Engineer: The target is a GntR family transcriptional regulator from Actinomycetes: MTARSVVEQATQALRRAILTGALAPGAEYSLRELAGMLDISFIPIREALRRLESEGLVIMRPGRSAVVAPLDLDDLQGIYRLRRTLEQEIAARSCLLLSDAELDRLAERAAEFGAAGHGMAEIYDDHHAFHLALLAPAATTWDIRVLTTLWRAGERYIRIGFGQLDRDPAEHQRRGEAHGELVAALRTRDPATVSAAVERHLARNEKIALAALS

The starting design is a 71-residue minibinder: NKELKKEAVEIAKEVRKKELNEDEVKKLVKKFKKKAKKSGDPGIAEESLAFLFLALSFYFDDDSTLEKIFE

A model of the two together, with the target as the first chain:
């Protein structure tokens, strides 16, 4: 494992704390407080926070403080509108390019989402990797850049919302079934069927994330 | 309070210096949680735990391990 710079370490630590809700949405922290907490100087903390601001996770304030971006209904809906627009179109093209072997691997990954013993961070990473593999045959570098940004922005809504919706093993099974349905649609090699399946999948996820805000 | 936040930083430094394993870290976190609850202020306790999480995340590369430690 390669050594990370202090700025990279601080950015990753702060990002992790924000995405998990350990640093609560809307909470304000002084840069001096954060620097003292991590036992590092002011400059790398400021740089880490500026990087997180460019990701939409932090709002920098005058007076050397930062606010963890609050959860926002319009923000969530905007994320999902763009995701639907991009993901269904890319998936519709990808279904014509994915090999049978790639589809088989996607089905195996979908079945694993219900597996016991995995932490939420690990499940989310597996979910992220599944969707990348699904879209990659048709996705441009710019598609991936934009989608990665949208997925990161939406991640804490899902993590926080999921924690509010009773951590039920049946919900893990439903997630596996939902992804299995996506693979079944992809196997049809029919762009219209795939586009509709992706739209339904994202609509379901959006409803779960919206419930977190109520 | 400032004393709990300072202790959180010291716990994180000890974890790194002694290369404590996951179970050892879990025990330190549980002990810290009890101490934070004894402060009598739920807001201070939550803030102190957030600082401990952040300080530990600086020294861990693995999100799932850290989340398990705080379960």
């Amino acid at each position: 494992m390669t050594a990370r710079s202090v700025v990279e370490q601080a950015t990753q630590a702060l990002r992790r704390a924000i995405l998990t809700g350990a640093l609560a949405p809307g909470a304000e922290y002084s840069l001096r407080e954060l620097a003292g907490m991590l036992d590092i100087s002011f400059i790398p903390i400021r740089e880490a926070l500026r990087r997180l601001e460019s990701e939409g996770l932090v709002i920098m304030r005058p007076g050397r403080s930062a606010v963890v971006a609050p959860l926002d209904l319009d923000d969530l809906q905007g994320i999902y509108r763009l995701r639907r627009t991009l993901e269904q179109e890319i998936a519709a093209r990808s279904c014509l390019l994915l090999s049978d072997a790639e589809l088989d691997r996607l089905a195996e990954r979908a079945a694993e989402f219900g597996a016991a013993g995995h932490g939420m961070a690990e499940i989310y990473d597996d979910h992220h990797a599944f969707h990348l593999a699904l879209l990659a045959p048709a996705a441009t570098t710019w598609d991936i850049r934009v989608l990665t940004t949208l997925w990161r922005a939406g991640e804490r809504y899902i993590r926080i919302g999921f924690g509010q919706l009773d951590r039920d093993p049946a919900e893990h099974q439903r997630r596996g079934e939902a992804h299995g349905e996506l693979v079944a649609a992809l196997r049809t090699r029919d762009p219209a069927t795939v586009s509709a399946a992706v739209e339904r999948h994202l609509a379901r996820n959006e409803k779960i994330a919206l419930a977190a805000l109520s | 309070n400032k004393e709990l936040k300072k202790e959180a930083v010291e716990i994180a430094k000890e974890v790194r210096k002694k290369e404590l394993n996951e179970d050892e870290v879990k025990k330190l976190v549980k002990k810290f949680k009890k101490k934070a609850k004894k402060s009598g202020d739920p807001g201070i306790a939550e803030e102190s735990l957030a600082f401990l999480f952040l300080a530990l995340s600086f020294y861990f590369d693995d999100d799932s391990t850290l989340e398990k430690i705080f379960e």

How does it sit?

Analyst: The binder's helix 3 lays F51, F53, L54 and F58 against a largely nonpolar target surface including A13, A17, M37 and L38. Helix 1 reaches target E33, M37 and D39, while acidic side chains in and just before helix 4 pair with target arginines. All structures and binding outcomes here are computational estimates, and none has been measured.

Engineer: The first trial is V9T, where helix 1 rests against target M37. What happens?

Analyst: It ranks about the same, so the start remains the incumbent. Threonine only grazes M37, suggesting that the valine's contact contributes little.

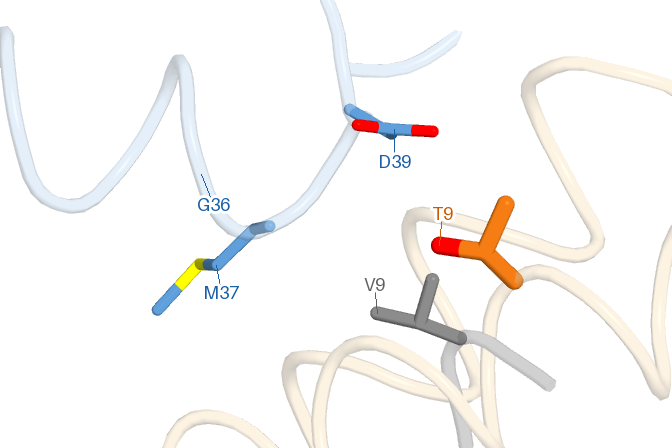
V9T near target M37 and D39, with the old side chain gray, the new one orange and target residues blue. The close-ups each come from a single predicted structure, whose polar contacts are dashed; the text follows the consensus of the predictions, so the two can differ.

Engineer: And V9A, shortening that same side chain?

Analyst: Again the ranking holds level and the incumbent stays. This variant's placement is uncertain, so its contacts can't be read.

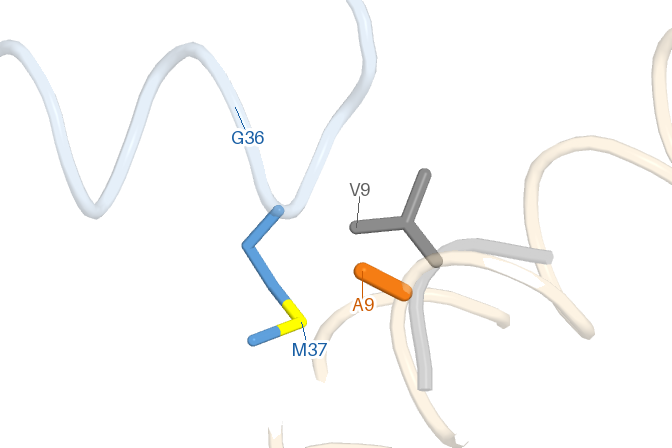
V9A beside target G36 and M37.

Engineer: What about F58M with S64N? F58 contacts target Q9, A10, A13, L38 and I40, while S64 brushes A121 and E122.

Analyst: The pair is about as likely to bind, by the model, and isn't kept. Methionine retains those contacts except I40, and N64 hydrogen-bonds to target E122 and the G119 backbone. Either both mutations are tolerated or they offset each other.

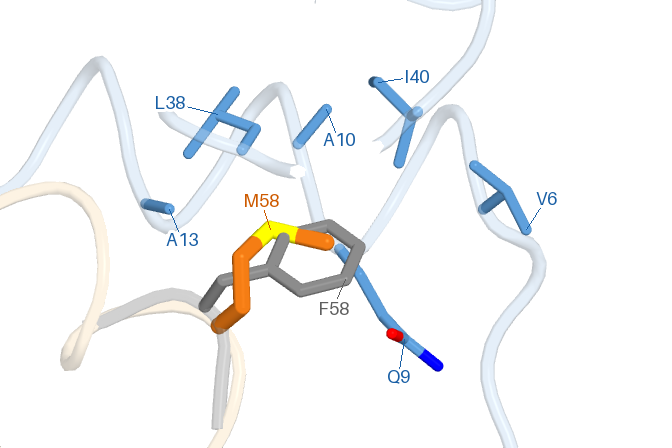
F58M among target Q9, A10, A13, L38 and I40.

Engineer: Now V9A with T65V. V9 meets target M37, and T65, in helix 4, has no lasting target contact.

Analyst: This ranks better and becomes the incumbent. A9 skims M37 and V65 stays off the target, but binder A55 now meets M37, D61 pairs with target R16, and D63 reaches A121. Since V9A alone was neutral, T65V or the combination probably helps indirectly, perhaps by settling helix 4.

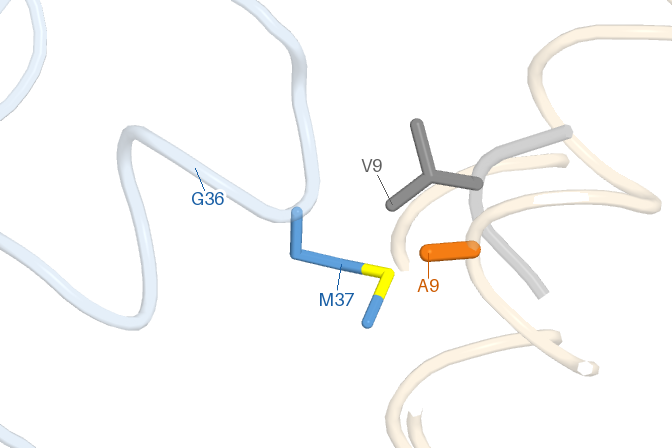
V9A next to target G36 and M37.

Engineer: How does F58I fare, in the hollow lined by target A10, A13, L38 and I40?

Analyst: It ranks far worse, with no reliable pose. Methionine seemed acceptable here, so isoleucine's shorter reach and branching near the backbone may be the trouble.

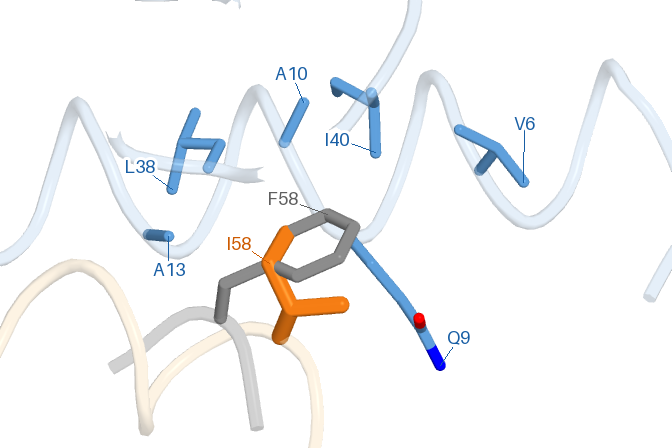
F58I with target A10, A13, L38 and I40.

Engineer: Take F51S and F53H together. F51 touches target Y29, E33 and M37, and F53 touches R16, A17 and A22.

Analyst: They are predicted to destabilize the complex greatly, and the binder can't be placed with confidence. Both make a nonpolar contact more polar, a plausible cause, though their effects can't be separated.

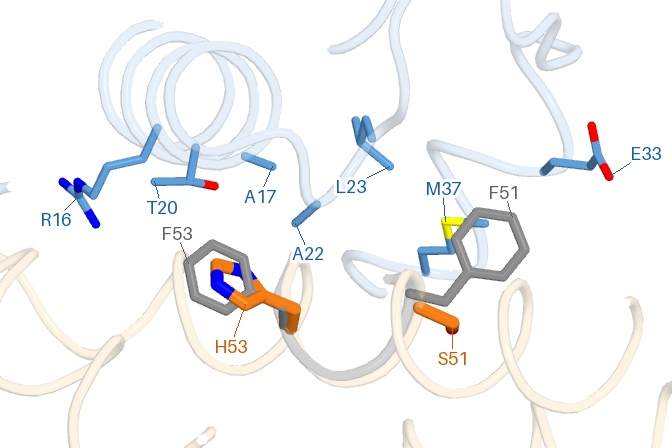
F53H and F51S with target R16, A17, A22, E33 and M37.

Engineer: In helix 4, E67 hydrogen-bonds to the backbone of target A121. What does E67R do?

Analyst: The design is far less likely to bind, by the model, and its pose is uncertain. Arginine cannot accept a hydrogen bond from a backbone amide as glutamate can, and nearby target R159 may repel it.

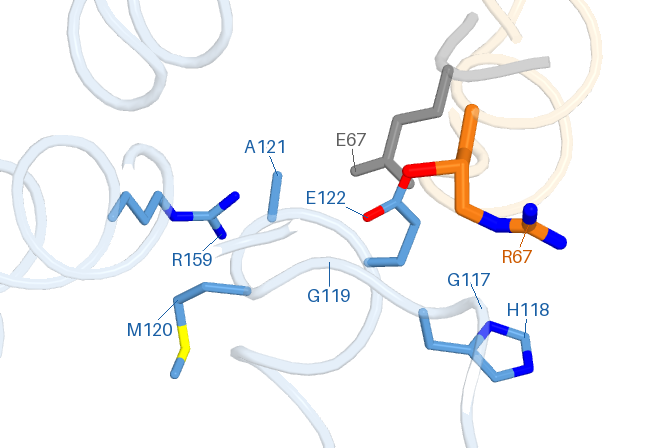
E67R near target G119, M120, A121 and R159.

Engineer: And E67K, at that same backbone contact?

Analyst: It ranks worse, though less drastically. Lysine finds no stable partner, and binder D63 loses target A121. Together these trials suggest that positive charge doesn't suit the position.

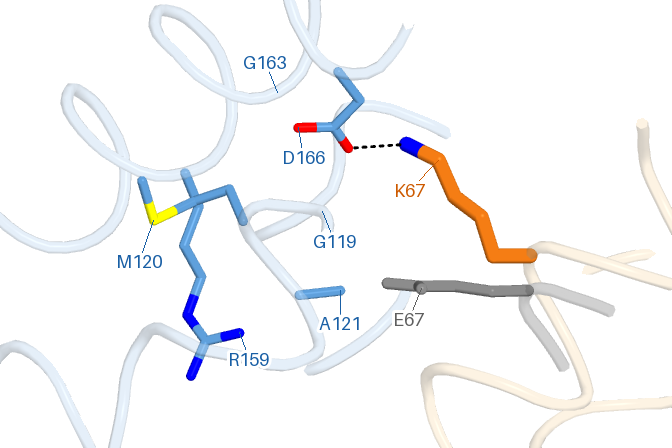
E67K near target M120, A121 and R159.

Engineer: L54 nestles against target A13, L14 and L38. What comes of L54F?

Analyst: The ranking falls steeply, and no dependable pose emerges. Both side chains are nonpolar, so the ring is probably too bulky for the space.

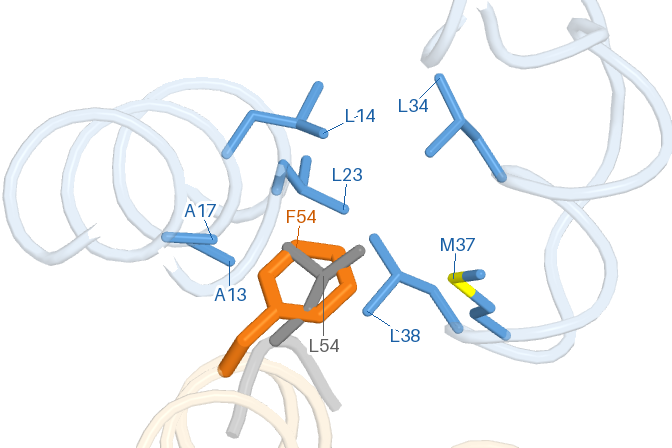
L54F among target A13, L14, A17 and L38.

Engineer: Consider E47N with S57A. E47 lies near the like-charged target E33, while S57 touches A13 and has a hydrogen bond with R16 involving the backbone.

Analyst: Predicted stability is essentially unchanged, so the incumbent stays. N47 brushes target Y29, A57 keeps A13 without the hydrogen bond, and binder E67 gains G119. Removing the repulsion may offset losing the bond, or neither may matter much.

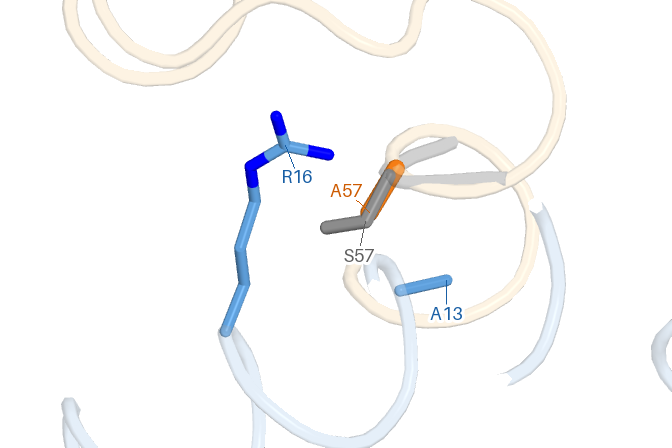
S57A beside target A13 and R16.

Engineer: What about F53E, where the ring lies against target R16, A17 and A22?

Analyst: It is much less likely to bind, by the model, and has no trustworthy placement. Glutamate could in principle pair with R16, but the alanines and the arginine's hydrocarbon stem apparently want nonpolar cover.

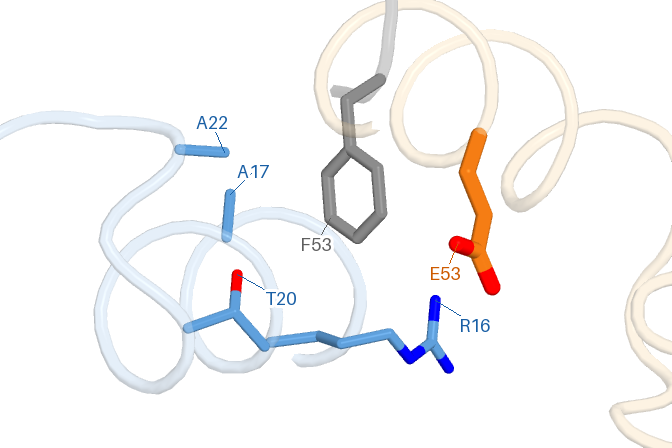
F53E with target R16, A17, T20 and A22.

Engineer: How about F51L, against target Y29, E33 and M37?

Analyst: That ranks far better and is the new incumbent. Leucine touches the same residues, and binder E67 gains target G119. The contacts hardly explain so large a gain, but a smaller nonpolar side chain may let helix 3 seat more comfortably.

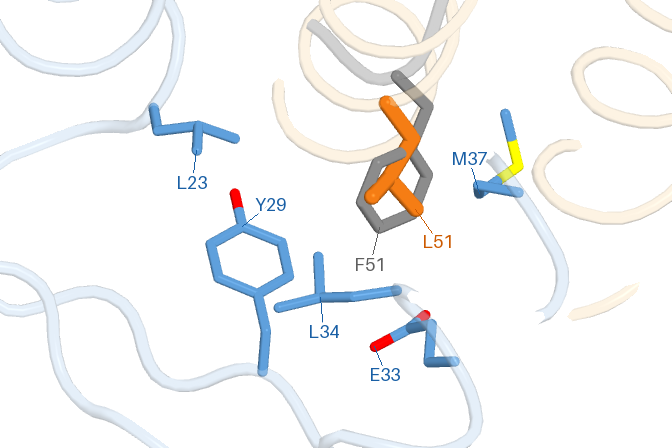
F51L with target Y29, E33, L34 and M37.

Engineer: L66, in helix 4, leans on target R16. What does L66G change?

Analyst: It ranks about level and isn't adopted. Glycine leaves R16, and binder F53, D63 and E67 lose their contacts with target R16, A121 and G119 respectively. These particular contacts appear dispensable.

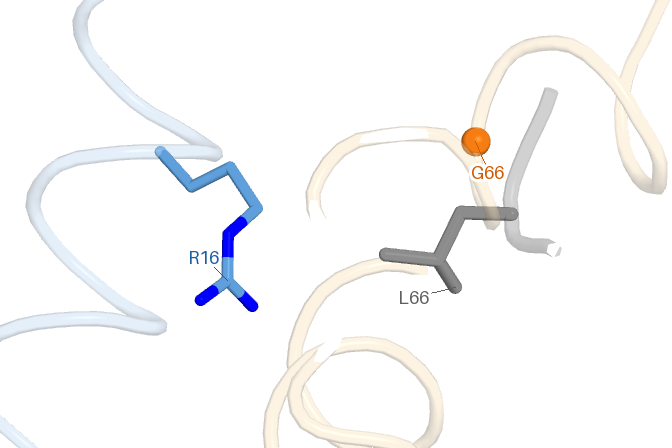
L66G beside target R16.

Engineer: Next come D63R and E67P. D63 forms a salt bridge with target R16 and touches A121, while E67 contacts G119 and hydrogen-bonds to the M120 and A121 backbone.

Analyst: A large destabilization is predicted. R63 pairs with target D125 but sits near the positive R16 and R159. P67 merely grazes A121, and binder F53 and L66 lose target R16. Repulsion, lost hydrogen bonds and a proline in the helix could each contribute.

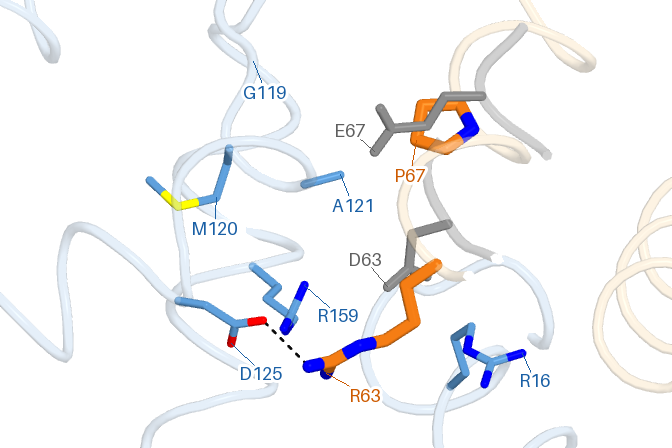
D63R and E67P near target R16, M120, A121, D125 and R159.

Engineer: And A9G with L51K? Both old residues touch target M37, and L51 also meets Y29 and E33.

Analyst: The pair ranks far worse. G9 loses contact and K51 keeps only M37. Binder L54 gains M37, but helix 1's salt bridges disappear, from binder K5 to target E33 and from binder R16 to target D39. Glycine may loosen that helix, and lysine may suit the nonpolar patch poorly; neither is isolated.

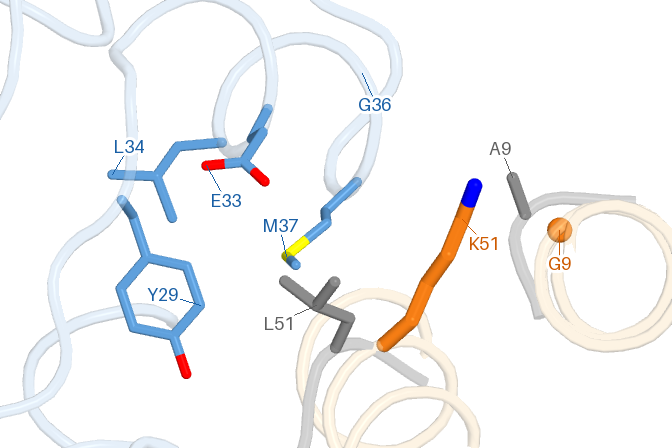
L51K and A9G around target Y29, E33 and M37.

Engineer: What of A50G with F60I? A50 rests on target L23, and F60, in the loop after helix 3, has no consistent target contact.

Analyst: This is more likely to bind, by the model, and takes over as incumbent. G50 lightly touches target A22 and L23, and I60 skims R16. Binder L54 gains target A17, while L51 loses E33 and S57 loses its hydrogen bond to R16. Helix 3 may settle slightly differently, but neither mutation can claim the credit alone.

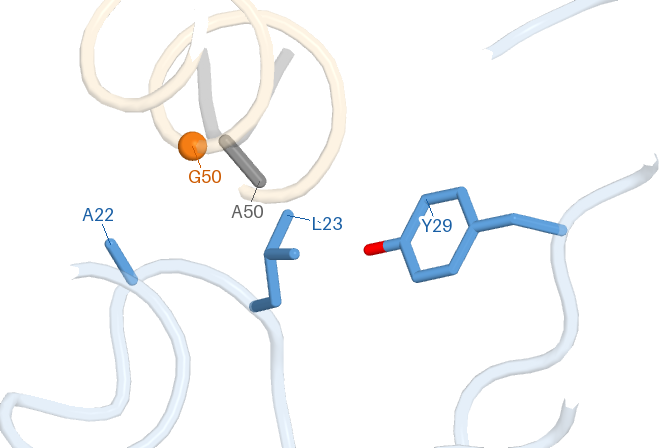
A50G near target A22, L23 and Y29.

Engineer: Then L54G with D61Y? L54 contacts target A13, L14, A17 and L38, and D61 has a salt bridge to target R16.

Analyst: They rank far worse, leaving the pose unresolved. Glycine would empty a central nonpolar site and tyrosine would remove a charge pair, so either could be responsible.

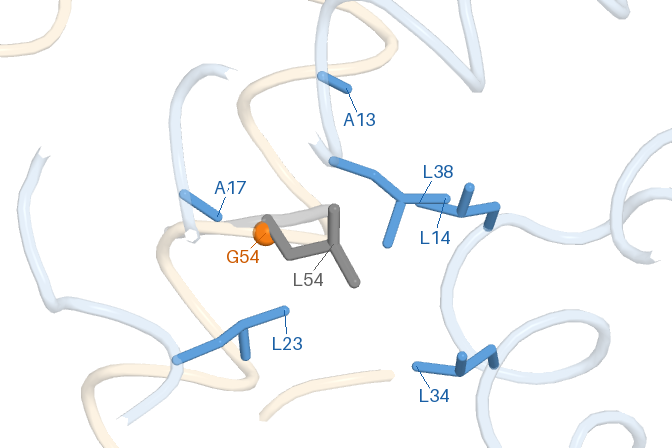
L54G with target A13, L14, A17 and L38, the variant laid onto the earlier design's pose.

Engineer: Which design is best overall?

Analyst: The one carrying V9A, A50G, F51L, F60I and T65V: NKELKKEAAEIAKEVRKKELNEDEVKKLVKKFKKKAKKSGDPGIAEESLGLLFLALSFYIDDDSVLEKIFE

It ranks far better than the start, and its interface is predicted with confidence.

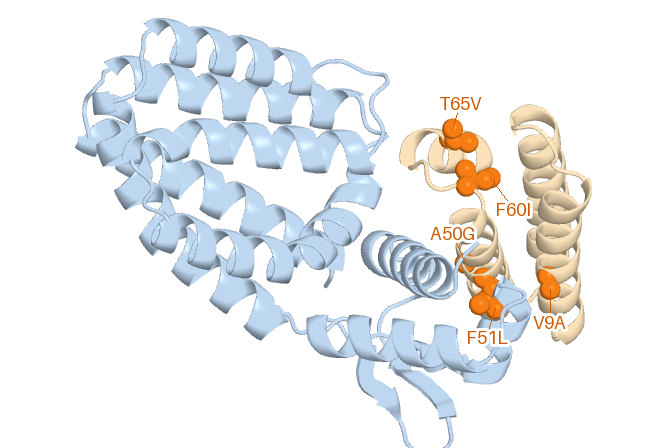
The final complex, with the target pale blue, the binder pale orange and side chains that differ from the start as orange spheres.

Engineer: So what does this target want from a binder?

Analyst: The predictions favor a nonpolar helix 3 face with carefully sized side chains. That means leucine at 51 against target Y29 and M37, phenylalanine at 53 over R16, A17 and A22, and leucine at 54 against A13, L14, A17 and L38. Position 58 suits phenylalanine, or possibly methionine, reaching toward target A10 and L38.

Around that core, the favored design keeps acidic groups: D61 and D63 for target R16, and E67 for the M120 and A121 backbone. Positions 9 and 66 tolerate smaller side chains, while G50, I60 and V65 are supported only in their combinations.

The predictions argue against glutamate at 53, phenylalanine at 54, isoleucine at 58 and positive charge at 67. On the weaker evidence of paired mutations, also avoid polar residues at 51, glycine at 54 and arginine at 63.